# Design review: a minibinder for a Bacteroidota N-acetyltransferase

The target was an N-acetyltransferase from Bacteroidota.

Target sequence: MIIREITQNDDKAIAHIIRKSLEEYGENKAGTIYFDPILDHMSDQYQQEDSAYFVIEENHQILGGAGIAPLIGEHQKTCELQRIFLKASARGKGLGKMLMEQCLHFARSQAYQQVYLETLPSLKEAVLLYEKYGFQKLEKSMGNTGHAACDLPMLLKL

Starting binder: SEEERREAARRMAEAIRRLMESGEFERFLRERLSPEQQRRMREFLEENAELLERGVSGDERFLRKSLSGILTPEEFEEFMRLLRAQQ

Predicted starting complex, target first:
Amino acid sequence: MIIREITQNDDKAIAHIIRKSLEEYGENKAGTIYFDPILDHMSDQYQQEDSAYFVIEENHQILGGAGIAPLIGEHQKTCELQRIFLKASARGKGLGKMLMEQCLHFARSQAYQQVYLETLPSLKEAVLLYEKYGFQKLEKSMGNTGHAACDLPMLLKL
Amino acid sequence: SEEERREAARRMAEAIRRLMESGEFERFLRERLSPEQQRRMREFLEENAELLERGVSGDERFLRKSLSGILTPEEFEEFMRLLRAQQ
């Protein structure tokens, strides 16, 4: 198992994992990233120096990923922890923790002061992981992510 | 390969650890970097070495991208010369 930055060769596998995960959650609908063509070009979305997308690879298979991108318009320098997905067979093995730790390490290197995320409240294991790392639930969303289906905003101060 | 990347990560972690103990690294920090850059470099390198020891990738591409938040391109190239000398 290894965690590394996404390459273009990973785009198809990541898009498949994300769409399958959204189907499992009942989020394969308008207003979610499911229909967004960006999913098929994930490596292209993280080329700026203040952004990165990390994938987990084991035995030449991509198991999932997570990314950091700037959240524009906040007074404090803020990034968003984005598109955290693992294929079903890879869940419950501490891999989400490793992805998040790499993302936070990168965020610190870019002097981000806060990390924002939106998640589904029904994803209990994910919410518990975020809370364990110090994310706290917010009353209101920050910024405009363009996707209305995730409705539990959380924030970590670095 | 996955095994090659894992071995390279371990070698990188060891090189970072040796570098952080070296007089050349302390001179680089003192002579080239602001106090804020020095603090951030030490914090970054310690955390990065810990992650590399756990199997997280830490190749030069990632270092260049991550350290772009702390170092100028010229400072990064000098840092990389020092790091490579530990390998």

All structures and binding outcomes here were computed, and none was measured.

## Binder helix 4, the loop and helix 1

Trial 1 made the swap K65W in binder helix 4, and predicted binding was far weaker. The lysine had formed a salt bridge with target E5, hydrogen-bonded to the backbone of Y46 and S51, and rested against E49 and F106. The variant could not be placed reliably, probably because a bulky, neutral ring could not replace a flexible chain with a charged tip.

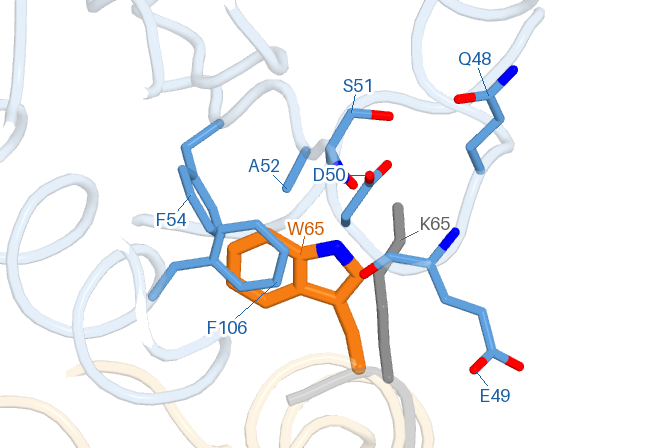
K65W overlaid on the earlier pose near target E49, S51 and F106, with the old side chain gray, the new one orange and target residues blue. These views use one predicted model apiece and draw its polar contacts as dashes; only those that persist from model to model count as bonds in the text.

Trial 2 combined S57V in the binder's loop with P73E in helix 5, and came out far behind in the prediction. Binder S57 had touched target I2 and shared a backbone hydrogen bond with I3, while P73 had no steady contact. The variant had no dependable pose, and this trial could not separate the effects of the swaps.

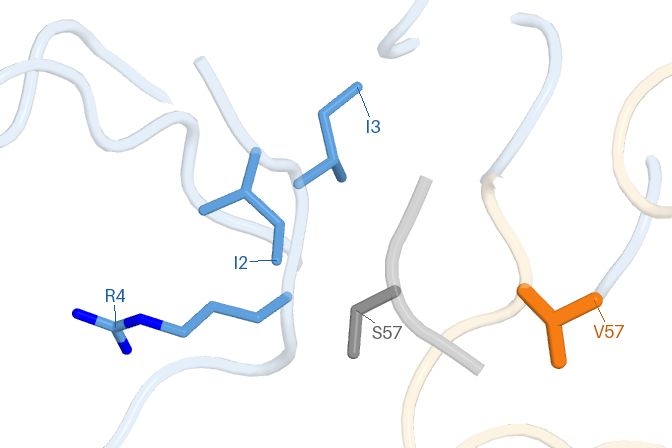
S57V overlaid on the earlier pose beside target I2, I3 and R4.

With E2Y in binder helix 1, trial 3 saw predicted affinity fall sharply. The glutamate had hydrogen-bonded to the backbone of target M1 and N59, and with tyrosine the binder's placement became uncertain. A carboxylate may have secured this end of the helix in a way the larger ring could not.

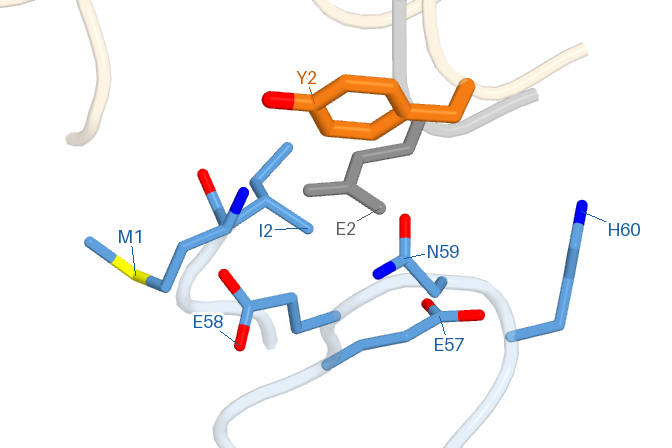
E2Y overlaid on the earlier pose near target M1, I2 and N59.

Trial 4 tried S57L in the loop, and predicted binding weakened greatly. No trustworthy pose showed what became of the serine's contacts with target I2 and I3. Leucine may have been too long for a spot where the backbones ran close together.

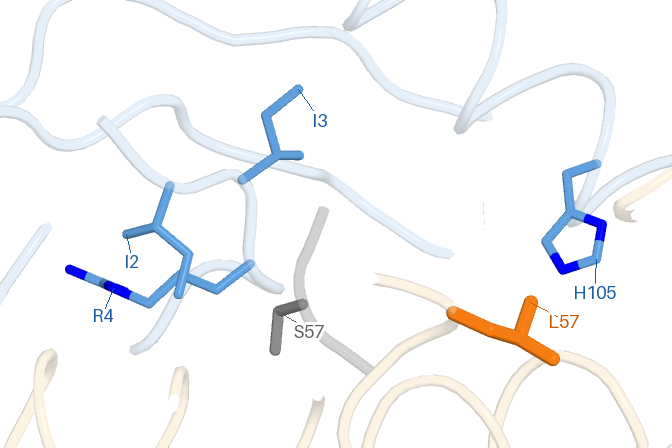
S57L overlaid on the earlier pose near target I2, I3, R4 and H105.

## The target helix around H105 and S109

Trial 5, R40D in binder helix 3, brought a large decrease in predicted affinity. The arginine had hydrogen-bonded to the backbone of target S109, and the variant found no convincing placement. One possible reason is that the exposed carbonyls at the end of that target helix disfavored a nearby negative charge.

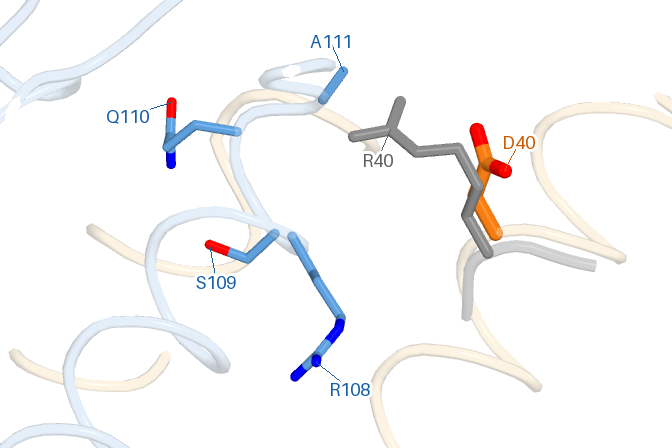
R40D overlaid on the earlier pose beside target R108, S109, Q110 and A111.

Trial 6 put S66V into helix 4, and predicted binding was weaker. Binder S66 had made backbone hydrogen bonds with target S109 and Q110. Valine kept the Q110 bond and leaned against F106 and S109, but the bond to S109 disappeared, as did the one from binder R40. Its branching close to the backbone may have disturbed the local fit.

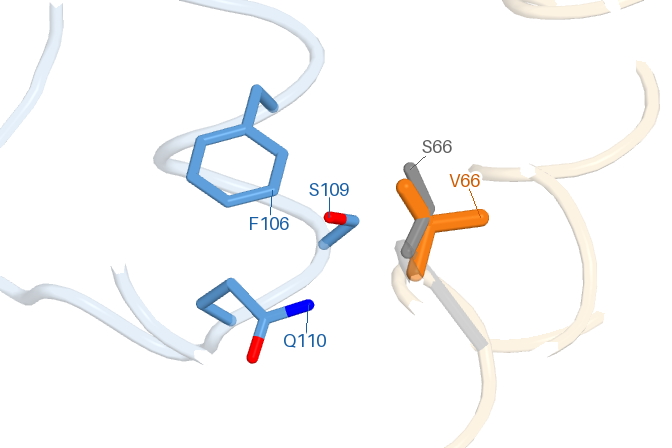
S66V beside target F106, S109 and Q110.

In trial 7, F44R in helix 3 finished far behind in the prediction. The phenylalanine had lain against target H105 and S109, whereas the arginine variant could not be docked with confidence. This face of the target helix appeared to prefer a flat, nonpolar cover to a flexible cation.

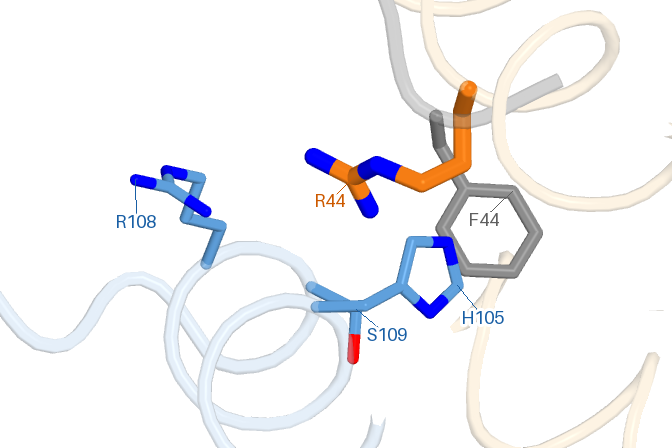
F44R beside target H105, R108 and S109.

Trial 8 introduced N48E in helix 3, and predicted affinity increased. Asparagine had both touched and hydrogen-bonded to target H105, and glutamate kept only the hydrogen bond. A longer side chain may have reached the target more comfortably, though the contacts did not clearly explain the gain. This variant replaced the starting design as the incumbent.

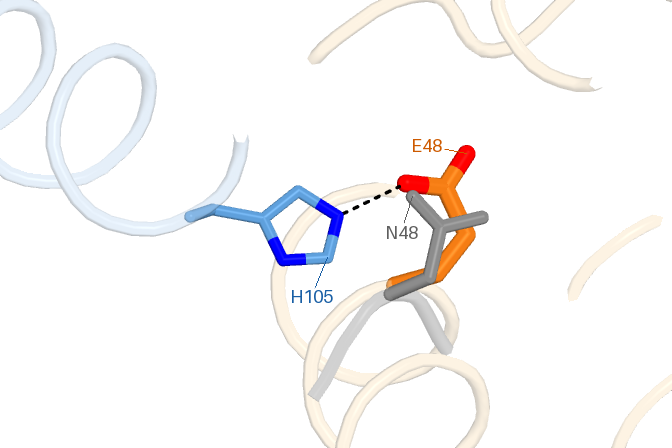
N48E beside target H105.

## The binder loop and the target's strands

Trial 9 applied S57V alone to the incumbent, and predicted binding was stronger. In this background the serine had only its backbone hydrogen bond with target I3. Valine kept that bond and added nonpolar contact with I2. Elsewhere, binder R6 met target I2, and binder S68 gained a hydrogen bond to target Q110.

Compact valine favors strand-like backbones, which may explain why it suited a place where leucine had not. The loss in trial 2 could have reflected P73E or the absence of N48E, which the leucine variant also lacked. S57V was carried forward.

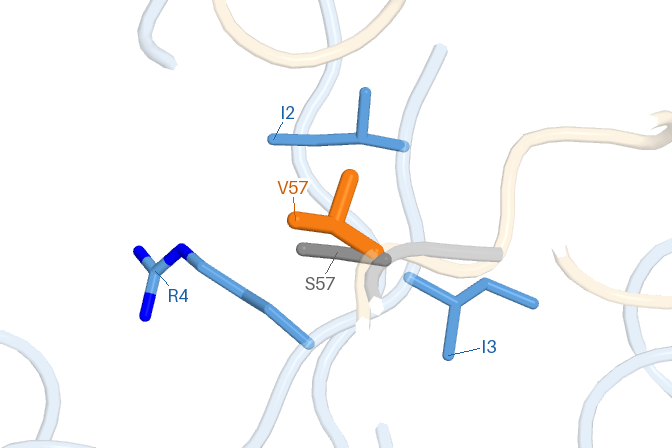
S57V beside target I2, I3 and R4.

Trial 10 paired G58A in the loop with F62L in helix 4 and came out ahead in the prediction. Binder position 58 had no steady target contact before or after, and leucine sat against target E5 and F54 as phenylalanine had. Binder D59 came near the like-charged target E5, binder K65 lost touch with target F106, and binder S66 lost its backbone bond to target Q110. These changes did not explain the gain, and neither swap could be credited alone. Both joined the incumbent.

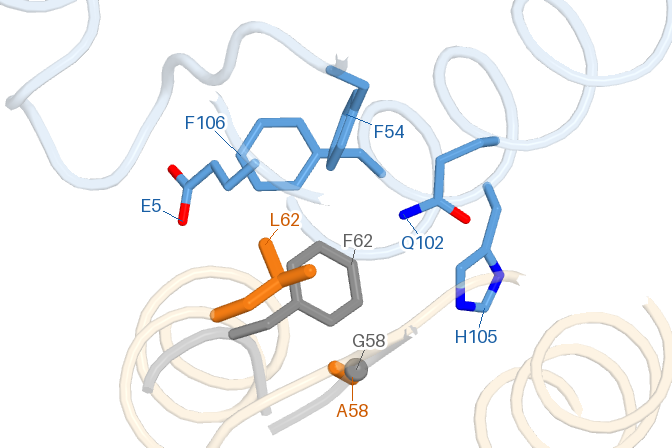
F62L and G58A, with target E5, F54, Q102, H105 and F106.

## The polar edges of the interface

Trial 11 tested R40Q in helix 3, and predicted affinity stayed about the same. Arginine had bonded to the backbone of target S109 and touched A111, while glutamine made no lasting contact. Those contacts thus seemed dispensable here, suggesting that aspartate itself was the trouble in trial 5, although the backgrounds differed. The incumbent kept R40.

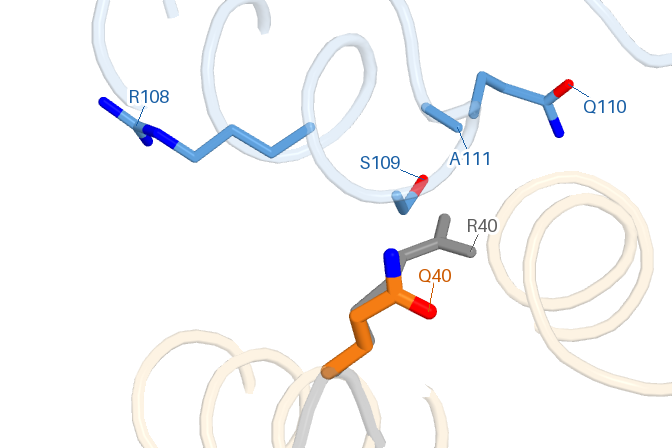
R40Q near target R108, S109, Q110 and A111.

G69K in helix 4 left trial 12 level with the incumbent in the prediction. Glycine had only grazed target S109 and Q110. Lysine lay along Q110 and formed salt bridges with target E49 and D50, but also approached the positive K77. Binder R40 lost its contacts, and binder K65 lost its bond to target Y46 while regaining contact with F106. Gains and losses may have cancelled, and the swap was not kept.

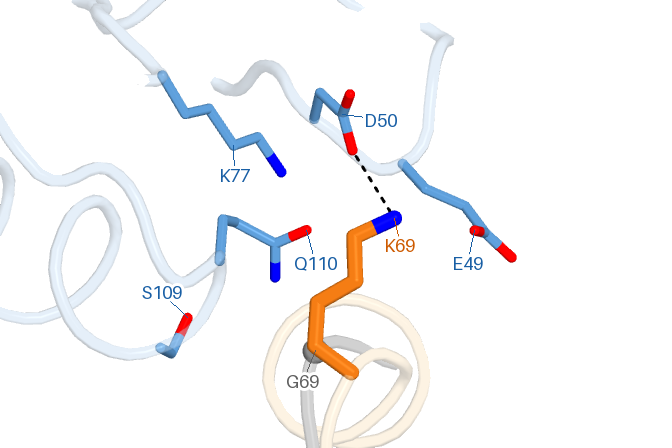
G69K among target E49, D50, K77, S109 and Q110.

Trial 13 reversed a charge in helix 1 with R5E, and predicted binding barely moved. Arginine had formed a salt bridge with target E57 while sitting near the positive target R4. Glutamate instead faced a like charge in E57. Both touched target I2, which binder E2 now also reached. This mixed patch seemed to favor neither charge, and the incumbent stood.

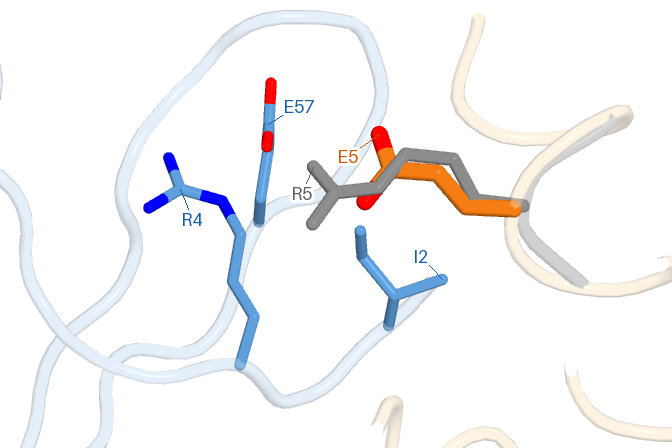
R5E beside target I2, R4 and E57.

## Along the target helix from Q102 to S109

Trial 14 placed S66L in helix 4, with little change in predicted affinity. Leucine preserved the serine's backbone hydrogen bond with target S109 and settled against F106 and S109. Binder D59 moved away from target E5, and binder R61 lost a hydrogen bond to target Q47. Leucine's tolerance suggested that valine's earlier cost came from its shape or the different background, rather than from being nonpolar. S66 stayed.

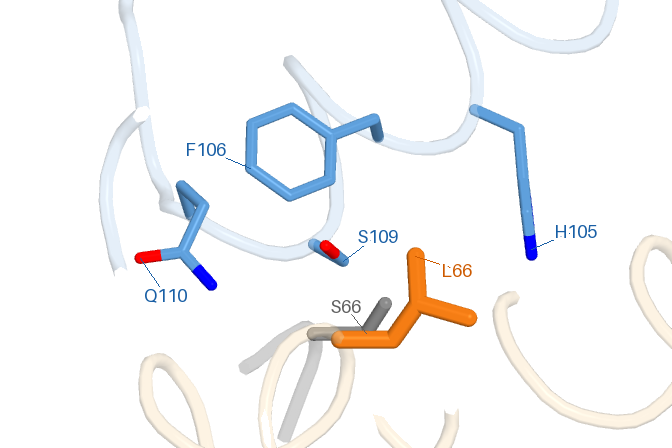
S66L beside target H105, F106, S109 and Q110.

In trial 15, E47Q in helix 3 roughly tied with the incumbent in the prediction. Glutamine still touched target H105 but gave up the glutamate's hydrogen bond to it and the salt bridge with target R108. Those polar links apparently added little net benefit. The swap was not carried forward.

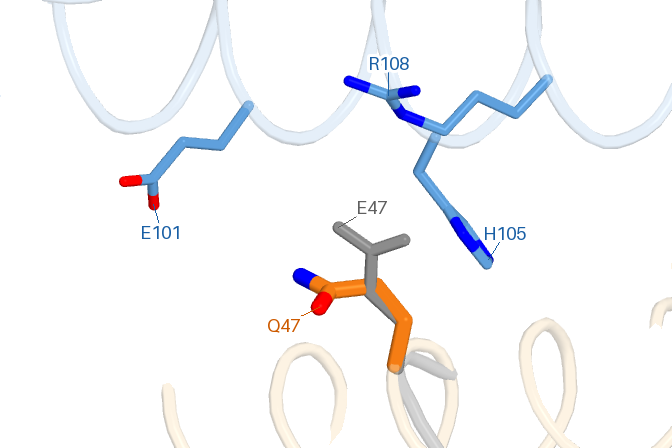
E47Q near target E101, H105 and R108.

Trial 16 made the swap E48R in helix 3, and predicted binding was essentially unchanged. In place of the glutamate's hydrogen bond to target H105, arginine lay against that residue and bonded to Q102. Binder V57 gained contact with target R4, while binder E47 no longer rested on H105. Since either charge served, the gain in trial 8 more plausibly came from reach than from negative charge. The incumbent kept E48.

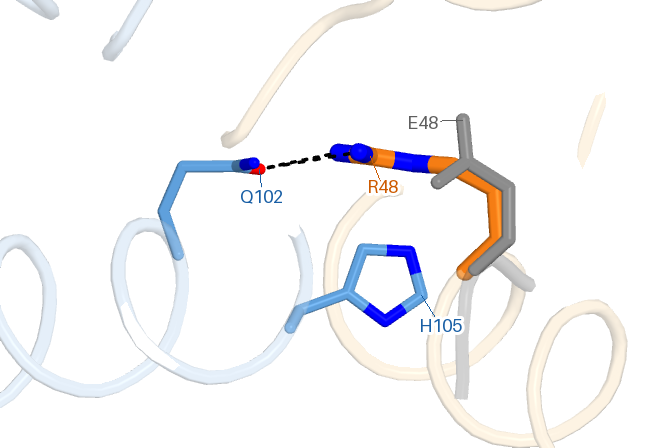
E48R beside target Q102 and H105.

## The whole interface

The best design overall was the incumbent from trial 10, carrying N48E, S57V, G58A and F62L. Its predicted binding was far stronger than that of the starting design, and its interface was modelled with confidence.

Final binder: SEEERREAARRMAEAIRRLMESGEFERFLRERLSPEQQRRMREFLEEEAELLERGVVADERLLRKSLSGILTPEEFEEFMRLLRAQQ

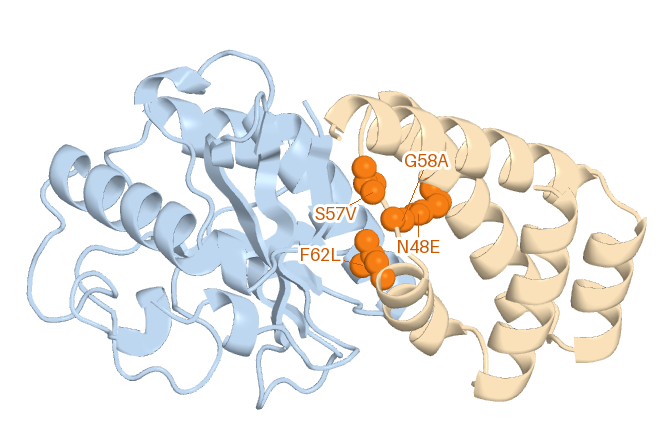
The final complex, with the target pale blue, the binder pale orange and the side chains that differ from the start as orange spheres.

The predictions favored a binder that gripped both the target's I2–E5 strand and its helix around H105. At the strand, they favored a loop paired backbone to backbone with target I3 and, with E48 present, a compact valine at binder position 57 against I2. At the helix, they favored phenylalanine at binder position 44 and a long, hydrogen-bonding side chain of either charge at 48. Binder E2 and K65 appeared to be polar anchors to the target's backbone, and leucine at 62, against target F54, was supported only together with alanine at 58.

The swaps to avoid, as modelled on the starting design, were aromatics at binder positions 2 and 65, aspartate at 40, arginine at 44, leucine at 57, valine at 66, and the pairing of S57V with P73E. Binder positions 5, 47 and 69 tolerated the changes tried, and adding or removing salt bridges there left predicted affinity about the same.